Mutating a nanobody against an antibiotic biosynthesis monooxygenase

The target was an antibiotic biosynthesis monooxygenase from Hyphomicrobiales: MTARRDGYAVIVTFAVEPAYREAFRHAILGNASASRTLEPGCSVFDVCESEDGSEVFLYEIYDSEAAFREHLATDHFRRFDALVAPWVVDKRVKTYHRLVKD

The starting nanobody, numbered sequentially along its chain, was: DVQLVESGGGVVQPGGSLRLSCVASGYAISLYSMGWYRQAPGKEREKVAHIMTDGTTFYADSAKGRFTISRDESKNTVYLQMNSLRPEDTAAYYCRADLNVLLPSYWGQGTLVTVSS

Backbone model:
Amino acid sequence: MTARRDGYAVIVTFAVEPAYREAFRHAILGNASASRTLEPGCSVFDVCESEDGSEVFLYEIYDSEAAFREHLATDHFRRFDALVAPWVVDKRVKTYHRLVKD
Amino acid sequence: DVQLVESGGGVVQPGGSLRLSCVASGYAISLYSMGWYRQAPGKEREKVAHIMTDGTTFYADSAKGRFTISRDESKNTVYLQMNSLRPEDTAAYYCRADLNVLLPSYWGQGTLVTVSS
């Protein structure tokens, strides 16, 4: 049995200012939809939240690190980033190479 | 390689002032949003102040009216001016740089601030 790397995973957890949780939810869902619709290199963009909505979890899959860098240069991401950055109390970002079975 | 080095911490009496500095190397701070965070022993790290690439500033309620974040792009340095210091401000203070919300933050090693008589 062999495995290969196929895909670039980006995992993000945000802690969001209480007053802006609903606004953040709308913004991130819009960014997720735009990413999946407009970026051929983005195959997964899942948005999850904790029970009280205080933390938001993202699971993103891109074709490659280069495709993720293209995502960061898009108009929809740049607008999202500028809007939500002040609402983010803290974040954790980890990246992985996705493994698939040959 | 991005590095952030904080300085300016120390021991001061209540009501005193300190100016913290965060010198960045390996990138121009004009491309990053910059923030100050603090962590008291046994507590979670909390945001204190933040300055966006366009110069817009944000402050935690505990800091409003007493602390001022600013930057000097020519020195690649971000400052936190802390006035009217209180014992509750005692913490390790950290500088943070963010290119955007989806990339990892860069953190300094911290500078200690102790407010006690």
């Amino acid at each position: 049995m062999t495995a290969r790397r196929d895909g670039y995973a980006v995992i993000v957890t945000f802690a969001v200012e209480p007053a802006y949780r609903e606004a953040f939810r709308h913004a991130i869902l819009g960014n997720a939809s735009a990413s999946r619709t407009l970026e051929p290199g983005c195959s997964v963009f899942d948005v999850c939240e904790s029970e009280d909505g205080s933390e938001v979890f993202l699971y993103e899959i891109y074709d490659s690190e280069a495709a993720f860098r293209e995502h960061l240069a898009t108009d929809h991401f740049r607008r999202f980033d500028a809007l939500v950055a002040p609402w983010v109390v803290d974040k954790r970002v980890k990246t992985y190479h996705r493994l698939v079975k040959d | 390689d991005v590095q952030l080095v904080e300085s300016g911490g120390g021991v001061v009496q209540p009501g005193g002032s300190l100016r913290l500095s965060c010198v960045a190397s390996g990138y121009a701070i004009s491309l990053y949003s910059m923030g100050w965070y603090r962590q008291a022993p046994g507590k979670e790290r909390e945001k204190v102040a933040h300055i966006m690439t366009d110069g817009t500033t944000f402050y935690a309620d505990s800091a409003k009216g007493r602390f001022t974040i600013s930057r000097d792009e020519s020195k690649n340095t971000v400052y936190l001016q802390m006035n009217s210091l209180r014992p509750e401000d005692t913490a390790a203070y950290y500088c943070r740089a963010d290119l955007n919300v989806l990339l990892p933050s860069y953190w300094g090693q911290g500078t200690l601030v102790t407010v006690s008589s």

Every structure and outcome described here came from a model's prediction, and none from an experiment.

The first variant changed L to G at position 102 and L to F at position 103, both in the binder's CDR3. The two leucines had rested against target F68 and L72, with L102 also reaching V12 and F77 and the L103 backbone hydrogen-bonding to K91. With these mutations, the predicted association deteriorated sharply. No reliable bound arrangement emerged. Glycine may have loosened the loop, or phenylalanine crowded it, but the effects could not be separated. The starting design remained the current lead.

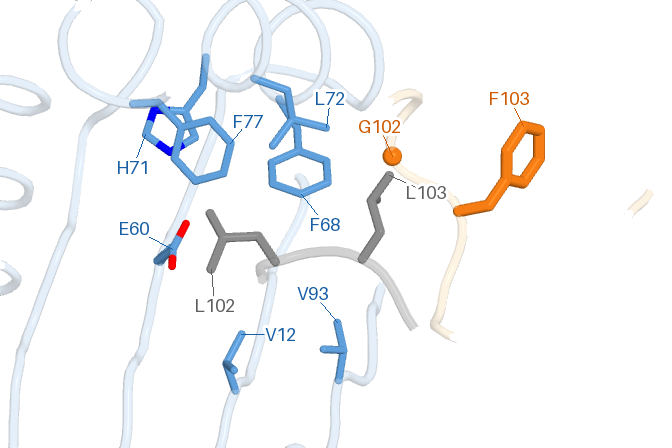
L to G at 102 and L to F at 103, laid onto the earlier pose near target F68, L72 and F77, with old side chains gray, new ones orange and target residues blue. In every panel, a dashed line is a polar contact in that particular model; only those that persist from model to model count as bonds in the text.

The next mutation was T to K at position 53 in CDR2, where threonine had made no lasting target contact. With lysine, the target was predicted to be held more tightly, and this variant became the current lead. K53 only grazed target D81, but attraction between their opposite charges was a plausible reason for the gain.

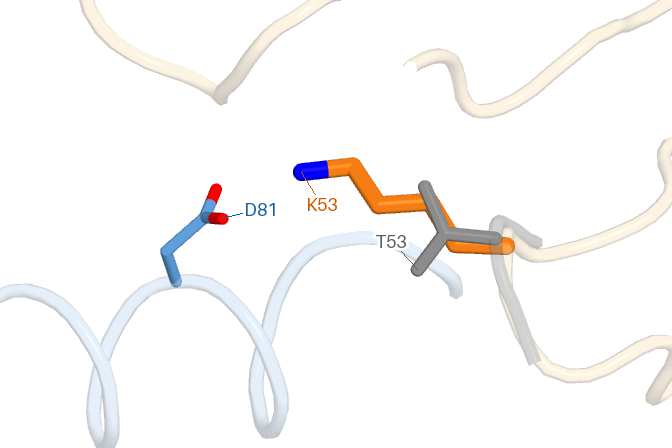
T to K at position 53, beside target D81.

On that background came M to S at position 52 and T to S at position 56, also in CDR2. M52 had lain against target A85 and P86, while T56 had no regular partner. Predicted binding went up, and both mutations were carried forward. S52 just brushed P86 and S56 stayed free, but binder H50 now met target A85 and binder F58 met target Y20. Smaller side chains may have let their neighbors settle closer, though neither mutation was tested alone.

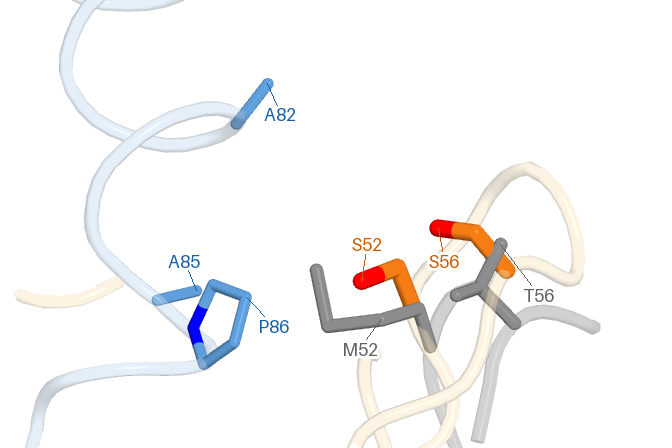
M to S at 52 and T to S at 56, with target A82, A85 and P86.

Another variant combined I to V at position 29 in CDR1 with L to S at position 102. I29 had not engaged the target, whereas L102 sat among target V12, F68, L72 and F77. The computed effect was about neutral, and the current lead stood. V29 remained out of contact, S102 kept only F77, and binder F58 lost target Y20. Leucine's broad hydrophobic contact was apparently less necessary than it looked.

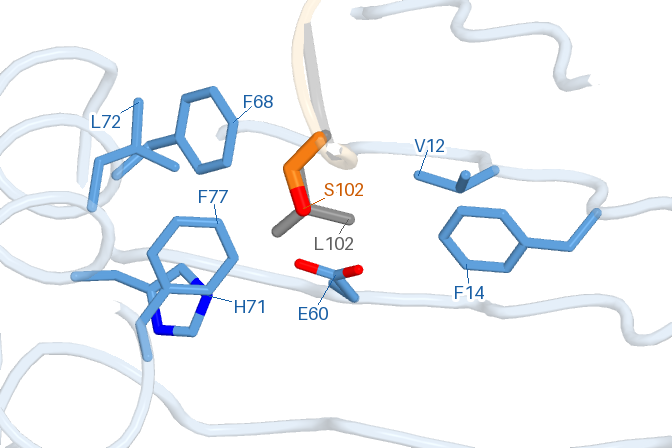
L to S at position 102, among target V12, F68, L72 and F77.

L to W at position 99 replaced a CDR3 leucine that only skimmed target D81. Next to the current lead, this variant was predicted to bind about equally well, and it was not kept. Tryptophan also only skimmed D81, so its large ring seemed to find no useful surface to cover.

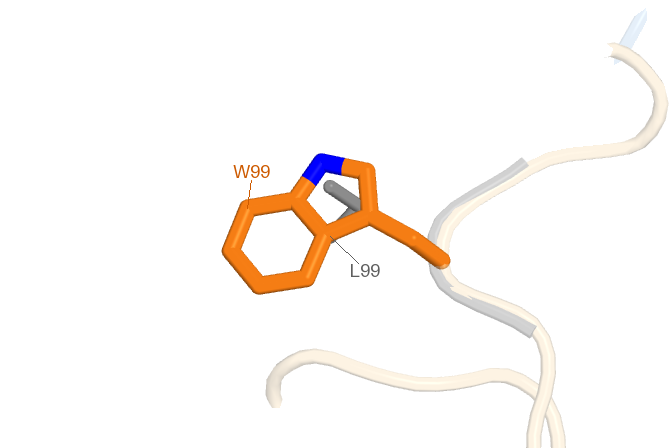
L to W at position 99, with no target residue near enough to draw.

L to T at position 103 shortened a residue that touched target F68 and L72 and bonded through its backbone to K91. With threonine, the modelled association seemed to hold, and the current lead was unchanged. The side-chain contacts disappeared while the hydrogen bond survived, suggesting that the backbone mattered more here than leucine's packing.

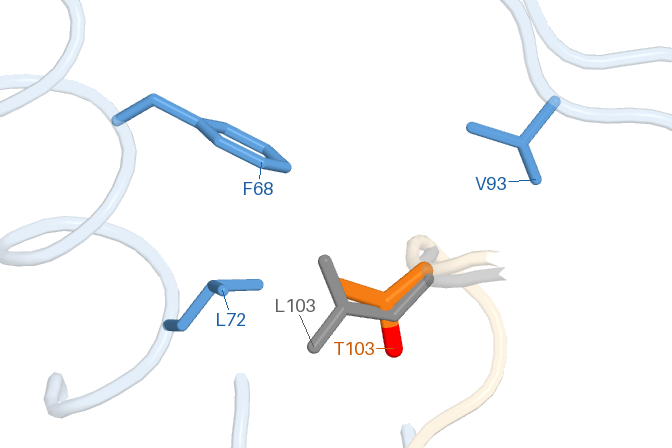
L to T at position 103, near target F68, L72 and V93.

L to R at position 102 put a charge where leucine had met target V12, F68, L72 and F77. The target was predicted to be held more weakly, so leucine stayed. Arginine lost V12 but added contacts with target F45 and L58, a salt bridge to E60 and a hydrogen bond to H71. Burying a long, charged side chain among hydrophobic residues probably cost more than those interactions repaid.

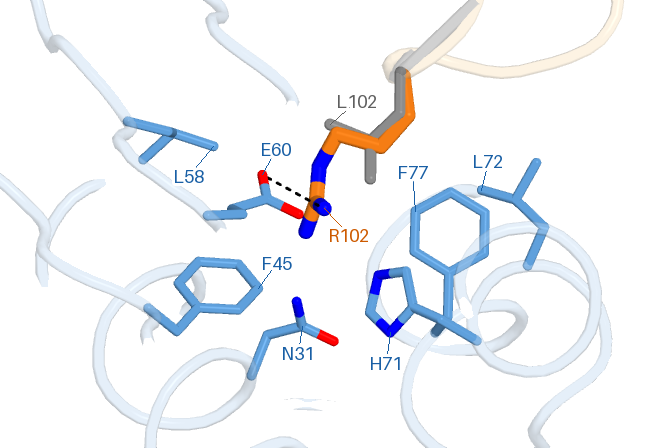
L to R at position 102, with target F45, L58, E60, H71, L72 and F77.

F to Y at position 58 added a hydroxyl to a CDR2 ring that lay against target E17, Y20 and P86. Predicted binding stayed roughly level, and phenylalanine was retained. Tyrosine touched only P86, which hinted that an aromatic ring against this proline was the useful part of the contact.

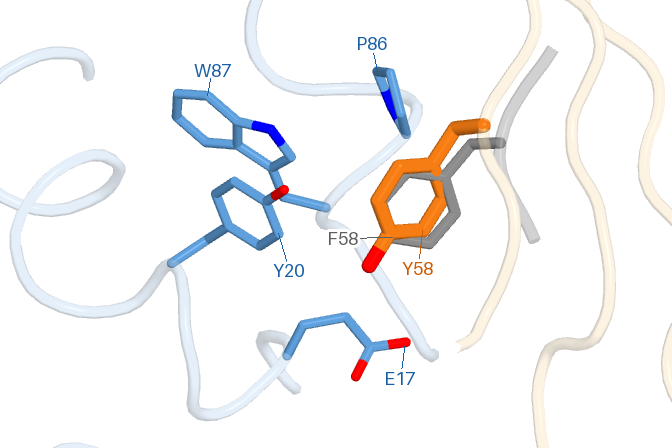
F to Y at position 58, near target E17, Y20, P86 and W87.

Next came D to N at position 98 with V to T at position 101, both in CDR3. D98 had formed a salt bridge with target K91. V101 had nestled among target F14, F77, F80, D81, V84 and A85, its backbone bonded to D81. The computed effect was strongly unfavorable, and the pair was dropped. N98 made only a hydrogen bond to K91, while T101 gained hydrogen bonds to D81 and K91 but lost F77, F80 and V84. The missing charge pair, the poorer hydrophobic fit or both could have been responsible.

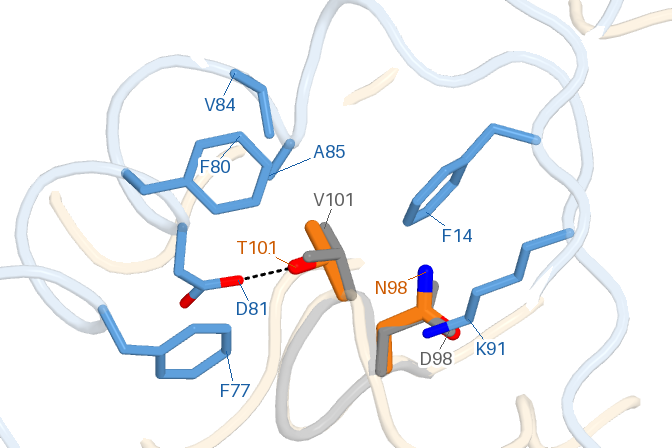
D to N at 98 and V to T at 101, with target F14, F77, F80, D81 and K91.

L to K at position 99 was then paired with N to K at position 100. L99 had lightly touched target D81, while N100 had leaned on F77 and bonded through its backbone to K91. Compared with the current lead, the variant was predicted to bind far worse and was set aside. It could not be placed on the target with confidence, so repulsion between the added lysines and target K91 was only a guess at the cause.

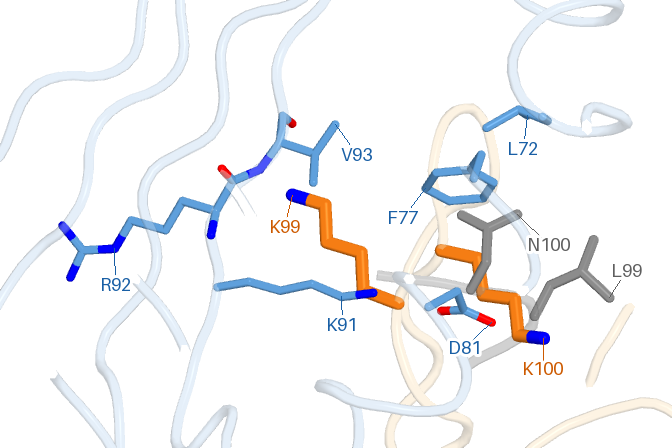
L to K at 99 and N to K at 100, laid onto the earlier pose near target F77, D81, K91 and R92.

I to V at position 29 returned, now with L to F at position 103. Of the old residues, only L103 had engaged the target, at F68, L72 and K91. With this pair, the predicted association deteriorated greatly, and the variant was discarded. V29 made no contact, and F103 kept L72 and its backbone bond but lost F68, while binder V101 lost target V84. Since threonine had been tolerated at 103, a bulky ring displacing the loop seemed likelier than lost F68 contact alone, although the mutation was not isolated.

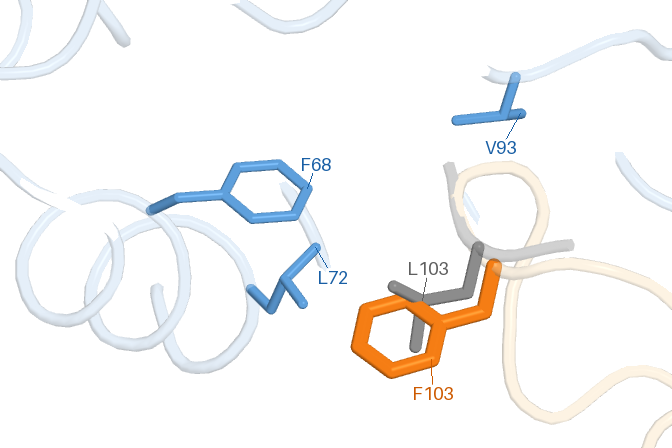
L to F at position 103, beside target F68, L72 and V93.

F to T at position 58 was combined with L to S at position 102. F58 had touched target E17, Y20 and P86, and L102 the hydrophobic patch around F68 and F77. The target was expected to be held more weakly, so neither mutation was adopted. T58 scarcely reached P86, and S102 kept F68 and F77. Serine at 102 had been tolerated earlier, which pointed tentatively to the missing ring at 58.

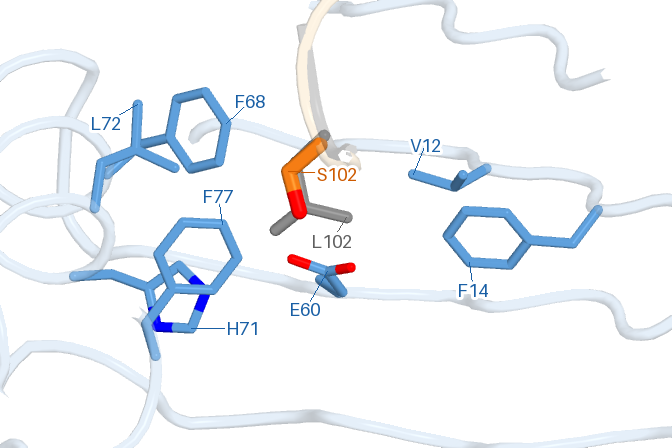
L to S at position 102, with target V12, F68, L72 and F77.

Another pair was K to I at position 53 and L to Q at position 103. In the current lead, K53 formed a salt bridge with target D81, and L103 lay against F68 and L72. Predicted binding went down, and the current lead stood. I53 had no stable contact, while Q103 lost F68 but kept L72 and the backbone bond to target K91. Losing the salt bridge fit the earlier results as an explanation, though glutamine may have contributed.

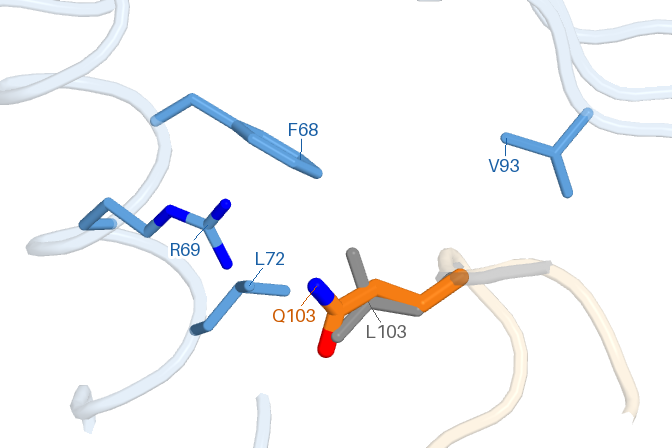
L to Q at position 103, near target F68, R69, L72 and V93.

N to K at position 100 was tested alone, replacing the asparagine that touched target F77 and bonded to K91. The modelled effect was unfavorable, and asparagine stayed. Lysine preserved both interactions but brought its positive charge close to target R78, making repulsion a likely cause. Elsewhere, binder L102 gained target F14 and binder F58 lost target Y20.

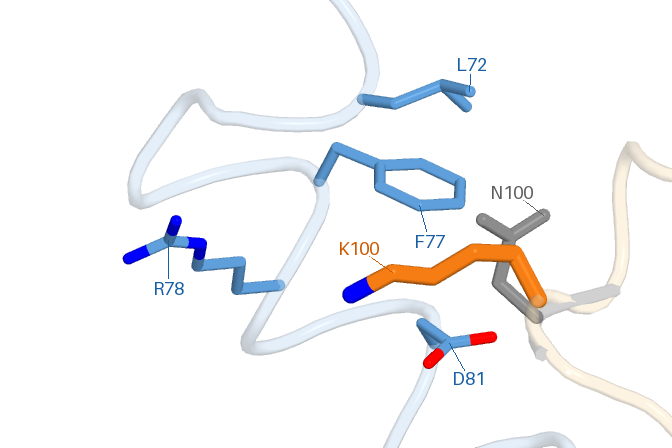
N to K at position 100, with target L72, F77, R78 and D81.

V to N at position 101 placed an amide where valine had fitted among target F14, F77, F80, D81, V84 and A85. Next to the current lead, this variant was predicted to bind far worse, and it was rejected. Asparagine added a hydrogen bond to D81 but lost F80, V84 and A85. As the threonine variant had hinted, polar bonds seemed a poor substitute for filling this hydrophobic pocket.

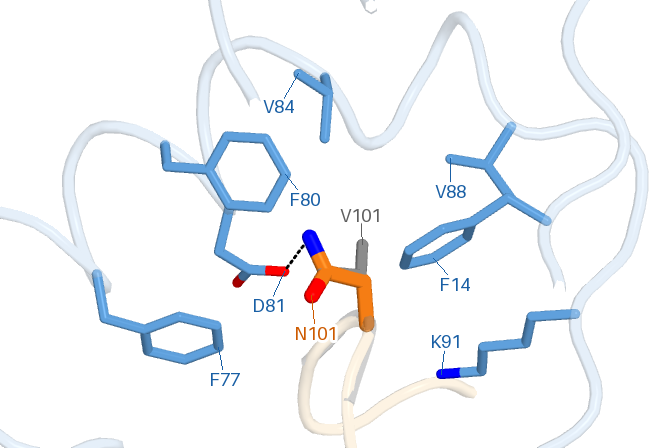
V to N at position 101, among target F14, F77, F80, D81 and V84.

I to V at position 29 was also paired with Y to L at position 32. Neither CDR1 residue had made a persistent target contact. With these mutations, the predicted association improved, and the variant became the current lead. Neither new residue engaged the target, and binder F58 lost target Y20, so the contacts did not explain the gain.

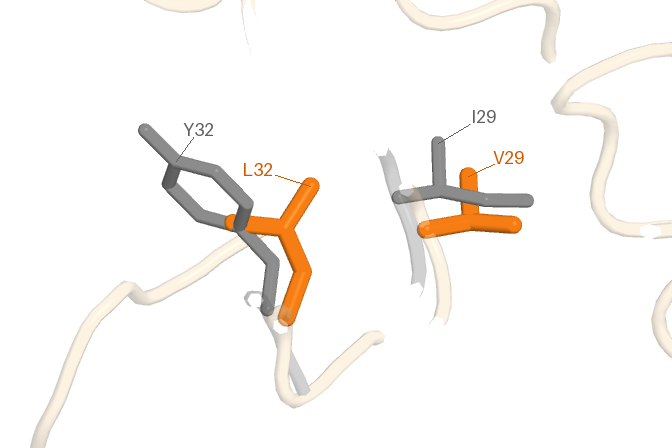
I to V at 29 and Y to L at 32, with no target residue near enough to draw.

That variant was the best overall, carrying V29, L32, S52, K53 and S56. It was predicted to bind far better than the start, with a confidently modelled interface. Its sequence was: DVQLVESGGGVVQPGGSLRLSCVASGYAVSLLSMGWYRQAPGKEREKVAHISKDGSTFYADSAKGRFTISRDESKNTVYLQMNSLRPEDTAAYYCRADLNVLLPSYWGQGTLVTVSS

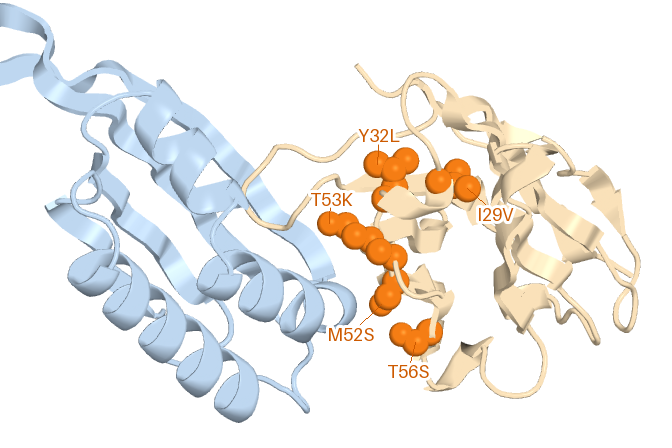
The final complex, with the target pale blue, the binder pale orange and side chains that differ from the start as orange spheres.

The predictions favored an interface carried by CDR3. Its center was a compact hydrophobic residue, V101, in the pocket lined by target F14, F77, F80, V84 and A85. Target K91 paired with the acidic binder D98 and with the backbone at positions 100, 101 and 103. Binder L102 and L103 covered target F68 and L72, and P104 met target V93. Binder Y37, K47 and R96 added hydrogen bonds to the target backbone at P86, V88 and V89, though these three were never varied. In CDR2, the predictions favored a positive charge at 53 facing target D81, an aromatic ring at 58 against P86, and serines at 52 and 56 as a pair, with binder H50 resting on A85 and P86. They also favored V29 with L32, for no reason visible at the interface.

The predictions argued against polar residues at 101, lysine at 100 near target R78, arginine at 102 and probably a bulky ring at 103. Glycine at 102 and loss of the charge at 98 remained suspect, having appeared only in double mutants. Serine at 102 and threonine at 103 could be tolerated but brought no gain. Overall, the models rewarded side chains that suited the local shape and charge more than those that simply added contacts.